User: Which surface does this nanobody cover on its target, a DUF7344 domain-containing protein from Halovivax ruber?

Target: MSRGNEDAPNKHQLSVDLVLEILSQYQRREILRFCRDAPTNTFPMHQVITHLRDIEAELNDEEPGTDHLQSVLMHVHGPKLDTVGLVEYDIGEQYIEYFPNDQIETALEHIDRMEDDW

Starting nanobody: QVQLQESGGGLVQAGGSLRLSCAASGSIRSIDYAGWYRQAPGKEREQVAGISDDGSTEYADSVKGRFTISRDNDTVYLQMNSLKPEDTAVYYCAAIIELRGSPGFLYLYWGQGTQVTVSS

The predicted pose of the binder on its target:
């Protein structure tokens, strides 16, 4: 019997519930849209923070700071996306690596189409 | 609007214990992360402990084995045992919260702080 002890990506498909959980939060969808649309799969963390800052500024709830959004990324979104294998992030070197996932990007495309109505 | 209110600070002898509480009130959909921070005079603020929505915890090396963060609904606790004079600081609660009125965005809130003084 072949053992190819493989650490192959794609051995663990995401459940529908997990895909929906990941995509249920607007800031997480915006992080994933940034990653999907970027020309590379590795980028400085500050680019993601700037993207989220621009989106938050449109709502005028409060003046966003980098510490605020860095805390949200570091303590909430980063760990959730890392756990499912969508990103790896390095706080020390301050960059994010994105690992595209077909289930997530397909679901996100459908959400994009739903939101285009208005 | 969300408010974080700390309680349980005070003066305690070295080797003693205190339990800090942080009650979150307001139109809260979820608390996605909470932490305790401290700042001694002349020092930078440092994270002491944190707890994620899945219950996982993290601690500063200086407090591991002595402090325990926990959470019950919208209240976050810090149990501080075997207190040392170097634990003297103002302790701040912080939480990352999704509001019911603004779903989809997470906001960082801070309490006003509670003084902990450990005398020898």
């Amino acid at each position: 019997m072949s053992r190819g002890n493989e650490d192959a990506p794609n051995k663990h498909q995401l459940s529908v519930d997990l895909v929906l959980e990941i995509l249920s939060q607007y800031q997480r969808r915006e992080i994933l849209r940034f990653c999907r649309d970027a020309p590379t799969n590795t980028f400085p963390m500050h680019q993601v923070i700037t993207h989220l800052r621009d989106i938050e500024a449109e709502l005028n709830d409060e003046e966003p700071g980098t510490d605020h959004l860095q805390s949200v990324l570091m303590h909430v979104h980063g760990p959730k996306l890392d756990t499912v294998g969508l990103v790896e992030y390095d706080i020390g070197e301050q960059y994010i690596e994105y690992f595209p996932n077909d289930q997530i990007e397909t679901a996100l495309e459908h959400i994009d189409r739903m939101e285009d109505d208005w | 609007q969300v408010q974080l209110q700390e309680s349980g600070g005070g003066l305690v002898q070295a080797g003693g214990s205190l339990r800090l509480s942080c009650a979150a009130s307001g139109s809260i959909r979820s608390i996605d992360y909470a932490g305790w921070y401290r700042q001694a005079p002349g020092k930078e603020r440092e994270q002491v402990a944190g707890i994620s929505d899945d219950g996982s915890t993290e601690y500063a090396d200086s407090v591991k084995g002595r402090f325990t963060i926990s959470r019950d609904n919208d209240t976050v606790y810090l149990q501080m045992n075997s207190l040392k004079p170097e634990d003297t600081a103002v302790y701040y609660c912080a939480a990352i919260i999704e509001l019911r009125g603004s779903p989809g965005f997470l906001y960082l809130y801070w309490g006003q702080g509670t003084q902990v003084t450990v005398s020898s």

Reply: It covers a mostly helical patch: target residues Gln25 to Gln27, Ile55 to Leu59, and His68 to Lys80. The binder reaches it mainly through CDR3, with help from CDR1 and CDR2. Numbering is sequential along each chain, not an antibody scheme. All structures and binding effects here are computed and would need confirming by experiment.

User: True or false: the binder mutant p.Ile96Pro/p.Phe105Ile strengthens binding.

Reply: False; predicted binding is far weaker, with no reliable pose. In CDR3, Ile96 originally lies against target Ser71, Val72 and Val76, and Phe105 against target Tyr26, Gln27, Ile55, Glu56 and Leu59. Disturbing both hydrophobic contacts probably leaves too little grip. The start remains the working design.

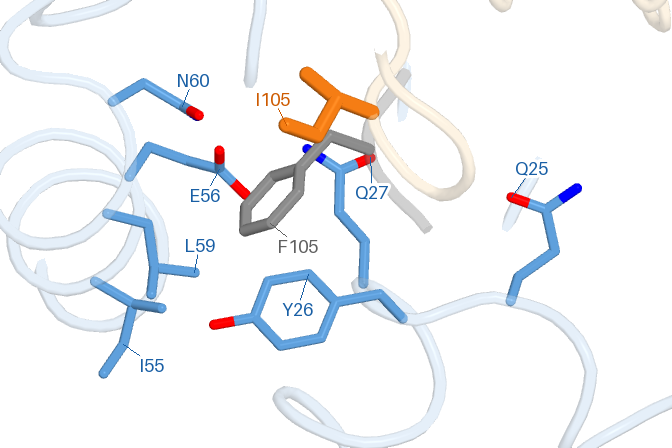
Binder change p.Phe105Ile near target Tyr26, Ile55 and Leu59, with the old side chain gray, the new one orange and target residues blue. Only one of the repeated predictions is pictured each time, with dashes for its possible hydrogen bonds; the description keeps to bonds found in a majority of the models.

User: Can p.Asp32Glu/p.Tyr33Phe/p.Leu108Glu out-bind the working design?

Reply: Yes, it is predicted to, and it becomes the working design. In CDR3, Glu108 keeps leucine's contact with target His68 and adds a hydrogen bond to target Ser71, whose hydroxyl suits a carboxylate. In CDR1, Glu32 still touches target Val76, while Phe33 stays against target His75 without tyrosine's hydrogen bond. The new bond may help, but no change is isolated.

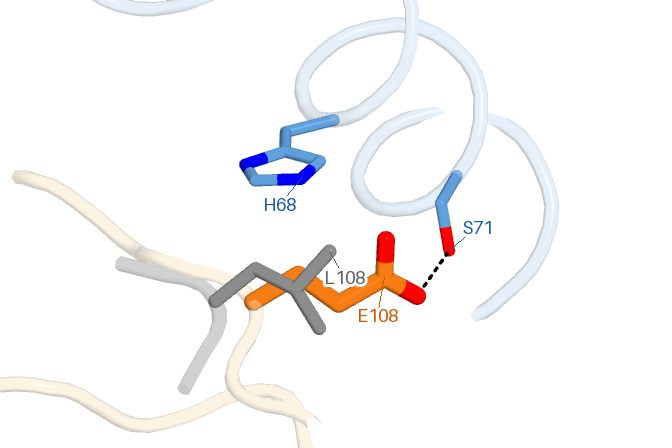
p.Leu108Glu beside target His68 and Ser71.

User: Is p.Leu106Pro/p.Glu108Arg predicted to bind more strongly?

Reply: No, it appears to bind far more weakly. Leu106, in CDR3, rests on target Val72 and Val76 and makes a backbone hydrogen bond to target Gln27. Proline, which lacks a backbone NH, loses that bond and only grazes the surface. Arg108 still bonds to target Ser71 but leaves His68.

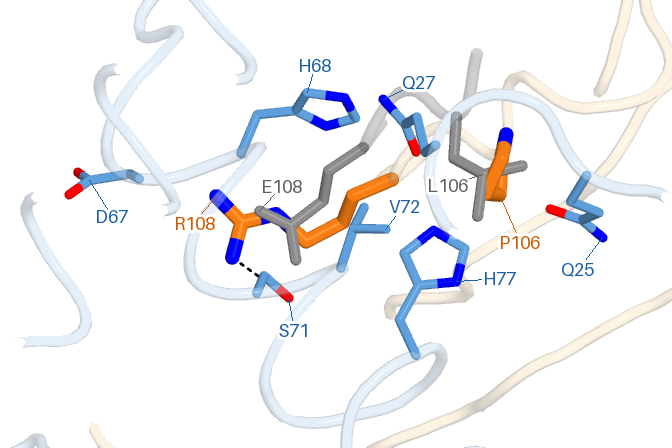
p.Leu106Pro/p.Glu108Arg with target Gln27, His68, Ser71 and Val72.

User: Characterise the binding outcome of p.Glu98Phe/p.Phe105Tyr.

Reply: Greatly impaired, in the prediction. Phe98, in CDR3, settles against target Gln25, which glutamate only brushed. Tyr105, however, keeps only target Tyr26 and Glu56, losing Gln27, Ile55 and Leu59. Its hydroxyl may suit that hydrophobic spot poorly.

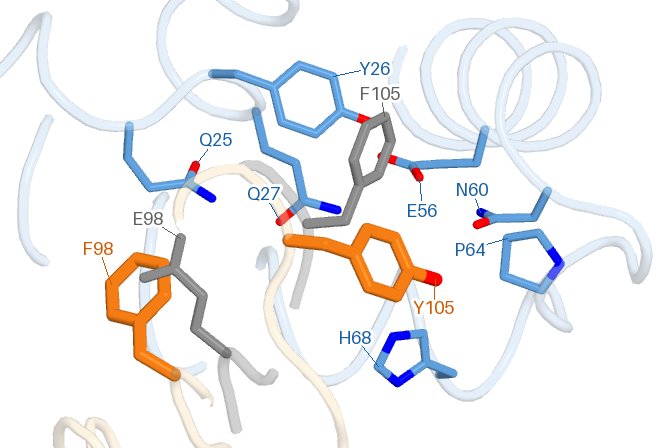
p.Glu98Phe/p.Phe105Tyr with target Gln25, Tyr26 and Glu56.

User: Is binding preserved in p.Glu32Tyr/p.Asp53Glu?

Reply: Yes, predicted binding is about the same, and the working design stays. Tyr32 touches target Gln25 as well as Val76, while Glu53, in CDR2, loses aspartate's salt bridge to target Lys80. Either the effects offset each other or neither matters much.

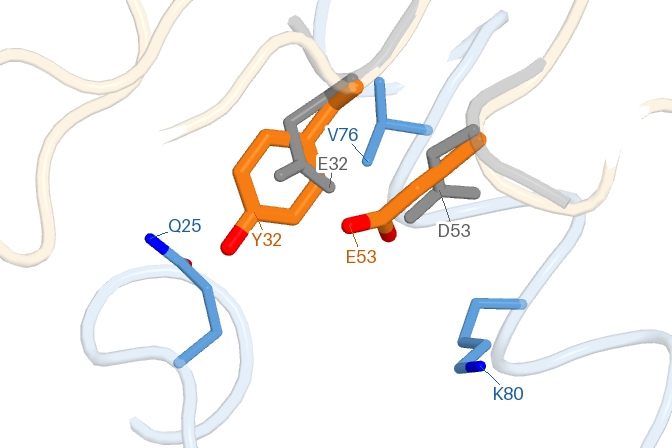
p.Glu32Tyr/p.Asp53Glu with target Gln25, Val76 and Lys80.

User: True or false: p.Phe33Tyr/p.Leu106Pro/p.Glu108Leu strengthens binding.

Reply: False; modelled binding drops sharply. Tyr33 regains its hydrogen bond to target His75, and Leu108 trades the bond to target Ser71 for a backbone bond to His68. Pro106 keeps only target Val72, again losing the Gln27 bond. Proline is a likely culprit, though two earlier changes are also undone.

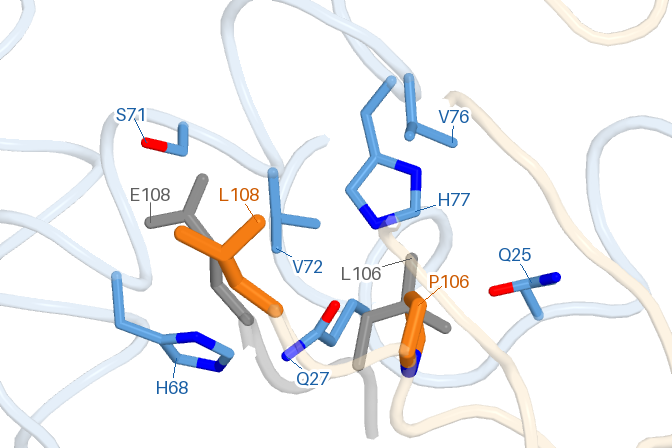
p.Leu106Pro/p.Glu108Leu with target Gln27, His68, Ser71 and Val72.

User: Can p.Phe105Trp/p.Tyr107Arg out-bind the working design?

Reply: Yes, by prediction it can, and both changes are carried forward. Trp105 keeps all of phenylalanine's partners, and its larger ring also reaches target Leu52. Next along CDR3 from Leu106, Arg107 turns tyrosine's packing against target Glu56 into a salt bridge and retains the hydrogen bond to target Asn60. Either the fuller packing or the charge pairing could contribute.

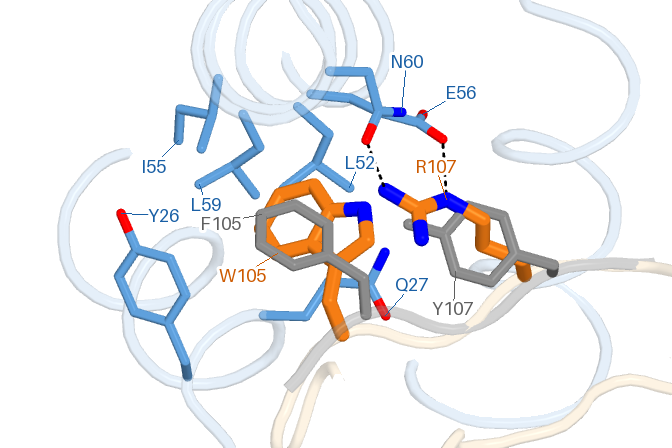
p.Phe105Trp/p.Tyr107Arg with target Leu52, Glu56, Leu59 and Asn60.

User: Is p.Glu98Asn/p.Leu106Val predicted to bind more strongly?

Reply: No, it appears much weaker. Asn98 only skims target Gln25, as glutamate did. Val106 keeps the backbone bond to target Gln27 and touches Val72, but loses Gln25 and Val76, suggesting that leucine's reach matters too. Binder Arg107 also loses its bond to target Asn60.

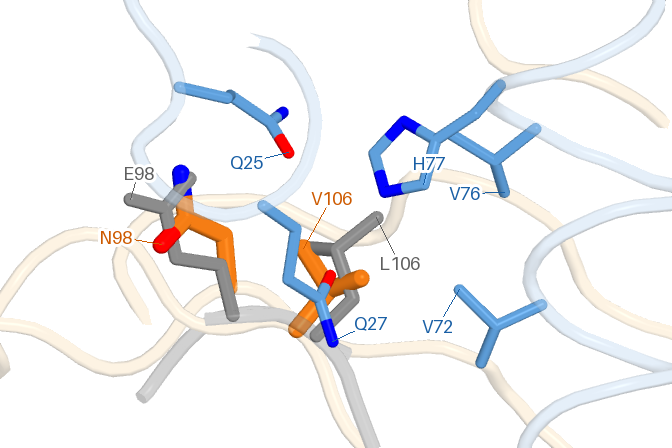
p.Glu98Asn/p.Leu106Val with target Gln25, Gln27, Val72 and Val76.

User: Characterise the binding outcome of p.Phe33Val/p.Ile96Phe.

Reply: Predicted binding is severely impaired. Val33 touches target Val76 instead of His75, giving up a ring-to-ring contact. Phe96 adds target Ser71 to isoleucine's Val72, His75 and Val76, but its bulk may displace neighbours, since binder Glu108 stops packing against target His68.

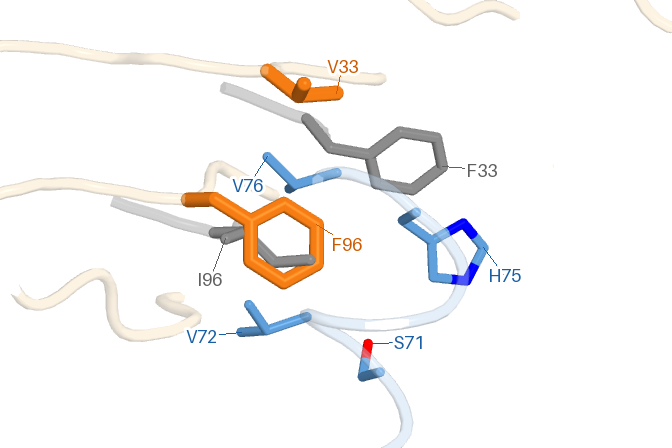
p.Phe33Val/p.Ile96Phe with target Ser71, Val72, His75 and Val76.

User: Is binding preserved in p.Phe33Gln/p.Ile96Phe?

Reply: No, it is expected to fall steeply. Gln33 hardly meets target His75, Phe96 again adds target Ser71, and binder Asp53 comes close to the like-charged target Glu21. Both Phe96 mutants also remove the ring at binder position 33, so the two causes cannot be separated.

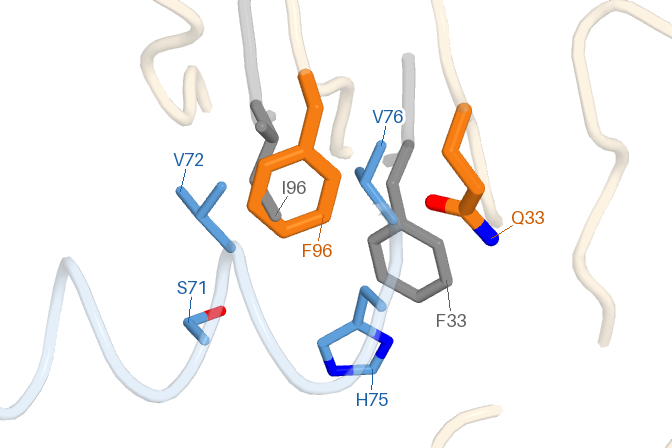
p.Phe33Gln/p.Ile96Phe with target Ser71, Val72, His75 and Val76.

User: True or false: p.Ile96Thr/p.Leu106Gln/p.Arg107Phe strengthens binding.

Reply: False; predicted binding is far weaker, and no dependable pose emerges. Polar side chains replace both aliphatic residues covering target Val72 and Val76, which plausibly removes hydrophobic burial. Phe107's side chain also cannot form arginine's bonds to target Glu56 and Asn60.

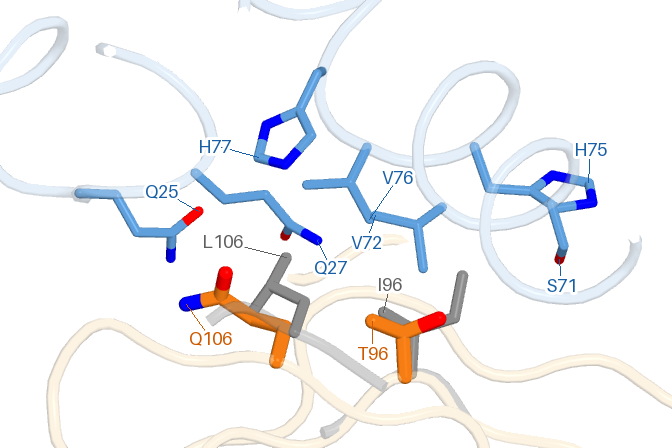
p.Ile96Thr/p.Leu106Gln overlaid on the working design's pose, near target Gln27, Val72 and Val76.

User: Can p.Asp53Ala/p.Leu106Trp out-bind the working design?

Reply: No, it falls far short in the model. Ala53 loses the salt bridge to target Lys80. Trp106 keeps the backbone bond to target Gln27 but swaps Val76 for His77. An earlier mutant lost that salt bridge at no net cost, so a poor fit for tryptophan seems the likelier cause.

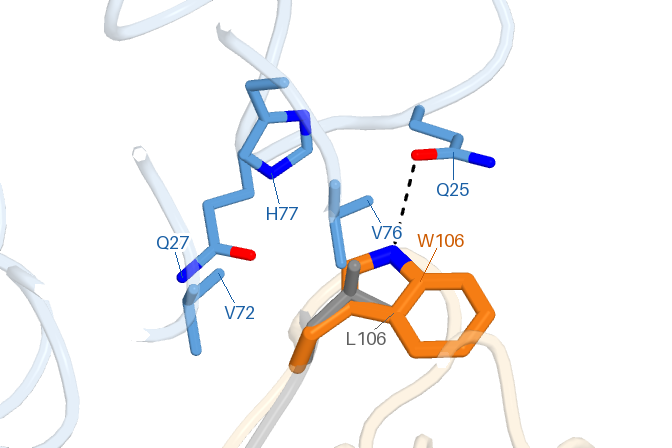
p.Leu106Trp with target Gln27, Val72, Val76 and His77.

User: Is p.Phe33Arg/p.Gly104Phe predicted to bind more strongly?

Reply: No, it appears weaker. Arg33 stays against target His75 and adds a hydrogen bond to it. In CDR3, Gly104 pairs backbone to backbone with target Gln27, whereas Phe104 bonds to Gln25 instead. The loop seems to shift, as binder Pro103 meets target Tyr26 and Leu59 while Trp105 leaves target Leu52.

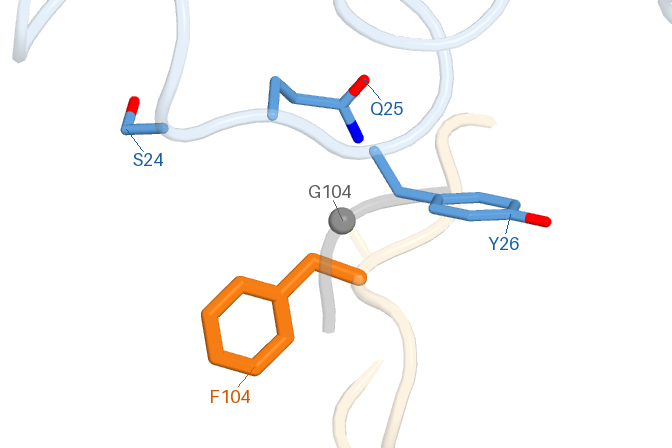
p.Gly104Phe with target Ser24, Gln25 and Tyr26.

User: Characterise the binding outcome of p.Gly104Val/p.Glu108Thr.

Reply: Heavily impaired, by prediction. Val104 also exchanges the pairing with target Gln27 for a bond to Gln25, and Thr108 bonds to target His68 rather than Ser71. Glycine may allow a backbone shape that larger residues resist, though neither replacement comes alone.

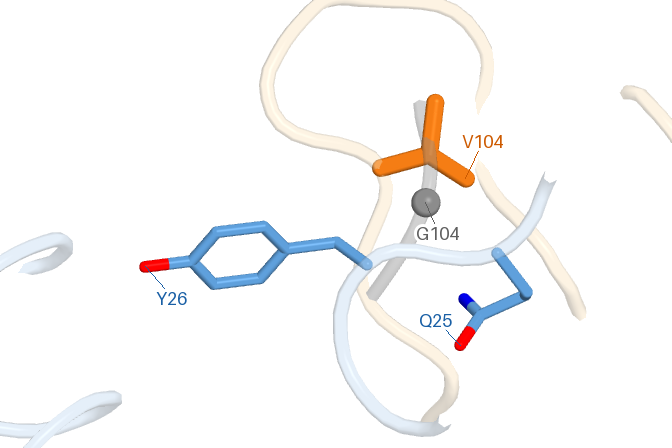
p.Gly104Val with target Gln25 and Tyr26.

User: Is binding preserved in p.Leu99Pro/p.Arg107Tyr?

Reply: Preserved and improved, the prediction says, making this the working design. The restored Tyr107 packs against target Glu56 in place of the salt bridge and still bonds to Asn60, so that bridge looks dispensable. Neither leucine nor proline at 99 makes lasting target contact, but proline may stiffen CDR3. Nearby, binder Glu98 gains a hydrogen bond to target Gln25, Trp105 gains one to target Glu56, and Leu106 packs against target Gln27.

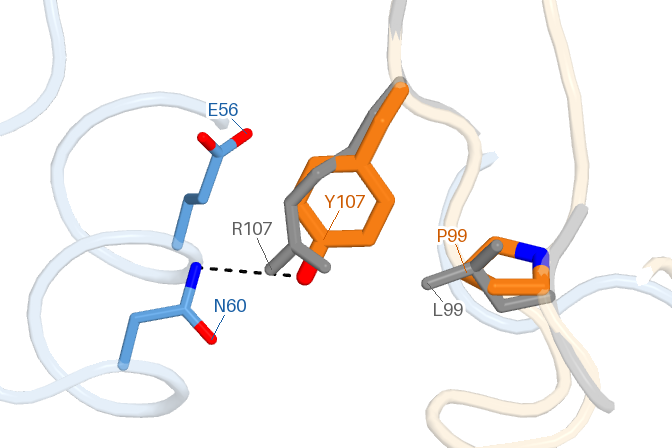
p.Leu99Pro/p.Arg107Tyr with target Glu56 and Asn60.

User: True or false: p.Ile96Arg/p.Leu106Tyr/p.Tyr107Ile strengthens binding.

Reply: False; computed binding is far weaker, without a trustworthy pose. Arg96 brings a charge, and Tyr106 a bulky ring, to the positions covering target Val72 and Val76, probably a poor match. Ile107 also lacks a polar group for target Asn60.

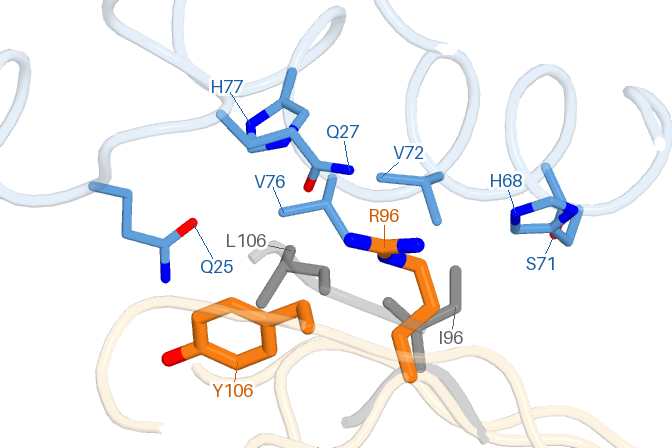
p.Ile96Arg/p.Leu106Tyr overlaid on the working design's pose, near target Val72, Val76 and His77.

User: Can p.Phe33Tyr/p.Ser52Thr/p.Trp105Phe out-bind the working design?

Reply: No, it is predicted to fall short. Tyr33 lies against target His75 as phenylalanine did, and binder Thr52, in CDR2, loses serine's faint contact with that histidine. Phe105 gives up target Leu52 and the hydrogen bond to Glu56, consistent with tryptophan supplying both reach and a donor NH.

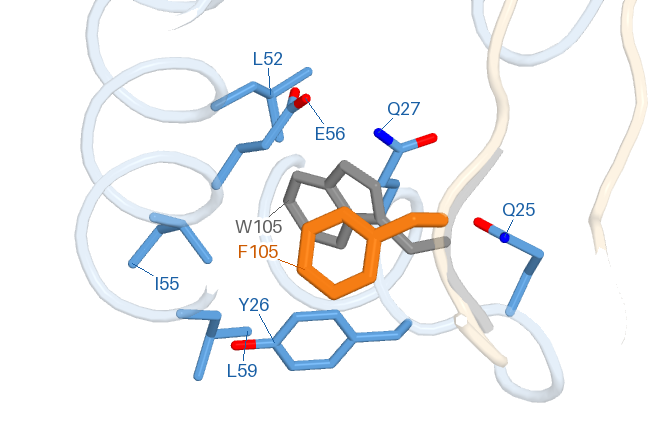
p.Trp105Phe with target Tyr26, Leu52, Ile55, Glu56 and Leu59.

User: Is p.Glu32Tyr/p.Trp105Met predicted to bind more strongly?

Reply: No, it appears to bind more weakly. Tyr32 keeps target Val76 and bonds to Gln25. Met105 loses target Leu52, Ile55 and the Glu56 hydrogen bond, probably filling the site less well. Binder Asp53 also loses its salt bridge to target Lys80.

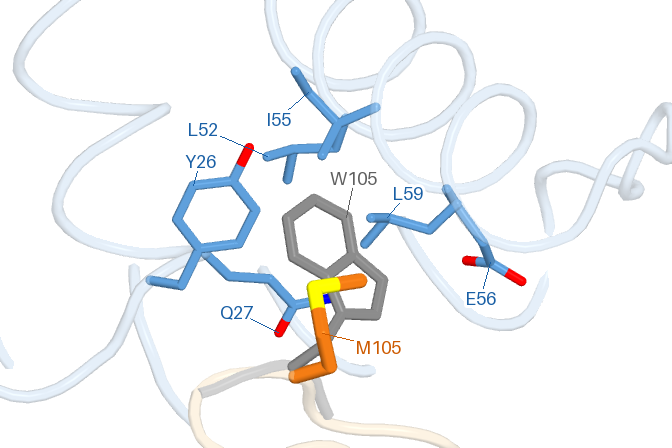
p.Trp105Met with target Tyr26, Leu52, Ile55, Glu56 and Leu59.

User: Characterise the binding outcome of p.Asp53Ser/p.Leu106Pro.

Reply: Strongly impaired, according to the model. Ser53 loses the bridge to target Lys80. Pro106 merely touches target Gln27, losing the backbone bond and the packing against Gln25, Val72, Val76 and His77. Every Pro106 mutant loses that bond and fares much worse, which points to the proline.

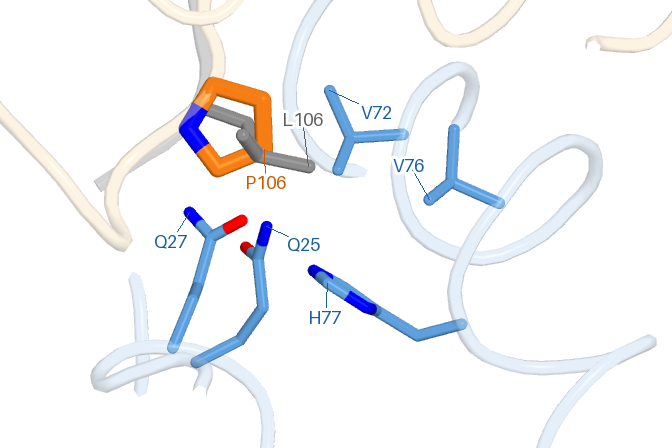
p.Leu106Pro with target Gln27, Val72, Val76 and His77.

User: Which design is best overall?

Reply: The one carrying p.Asp32Glu/p.Tyr33Phe/p.Leu99Pro/p.Phe105Trp/p.Leu108Glu. It is predicted to bind far better than the start, with a confidently modelled interface.

Final nanobody: QVQLQESGGGLVQAGGSLRLSCAASGSIRSIEFAGWYRQAPGKEREQVAGISDDGSTEYADSVKGRFTISRDNDTVYLQMNSLKPEDTAVYYCAAIIEPRGSPGWLYEYWGQGTQVTVSS

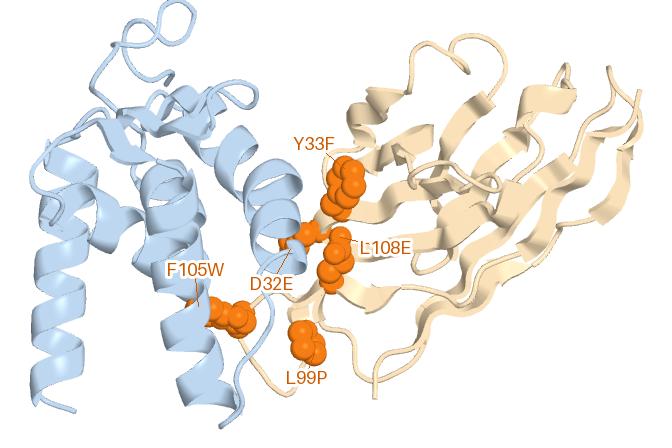
The whole final complex, with the target pale blue, the binder pale orange and side chains that differ from the start as orange spheres.

User: What does this target want from a binder?

Reply: The predictions favor a hydrophobic CDR3 core with polar bonds around it, though every mutant combines changes, so individual roles are inferred. At binder position 105 they favor tryptophan, spanning target Tyr26, Leu52, Ile55 and Leu59 and bonding to Glu56. They favor medium aliphatic side chains, Ile96 and Leu106, over target Val72 and Val76, with Gly104 and Leu106 making backbone bonds to target Gln27.

Around that core, the favored binder residues are Phe33 against target His75, Tyr107 or Arg107 bonding to target Asn60, and Glu108 bonding to target Ser71. Pro99 may support the loop. Binder position 32 seems more tolerant, and Asp53's bridge to target Lys80 is retained without being clearly essential.

The predictions argue against proline at 106, against shorter, aromatic or polar replacements at 96 and 106, against side chains at 104, and against smaller residues at 105.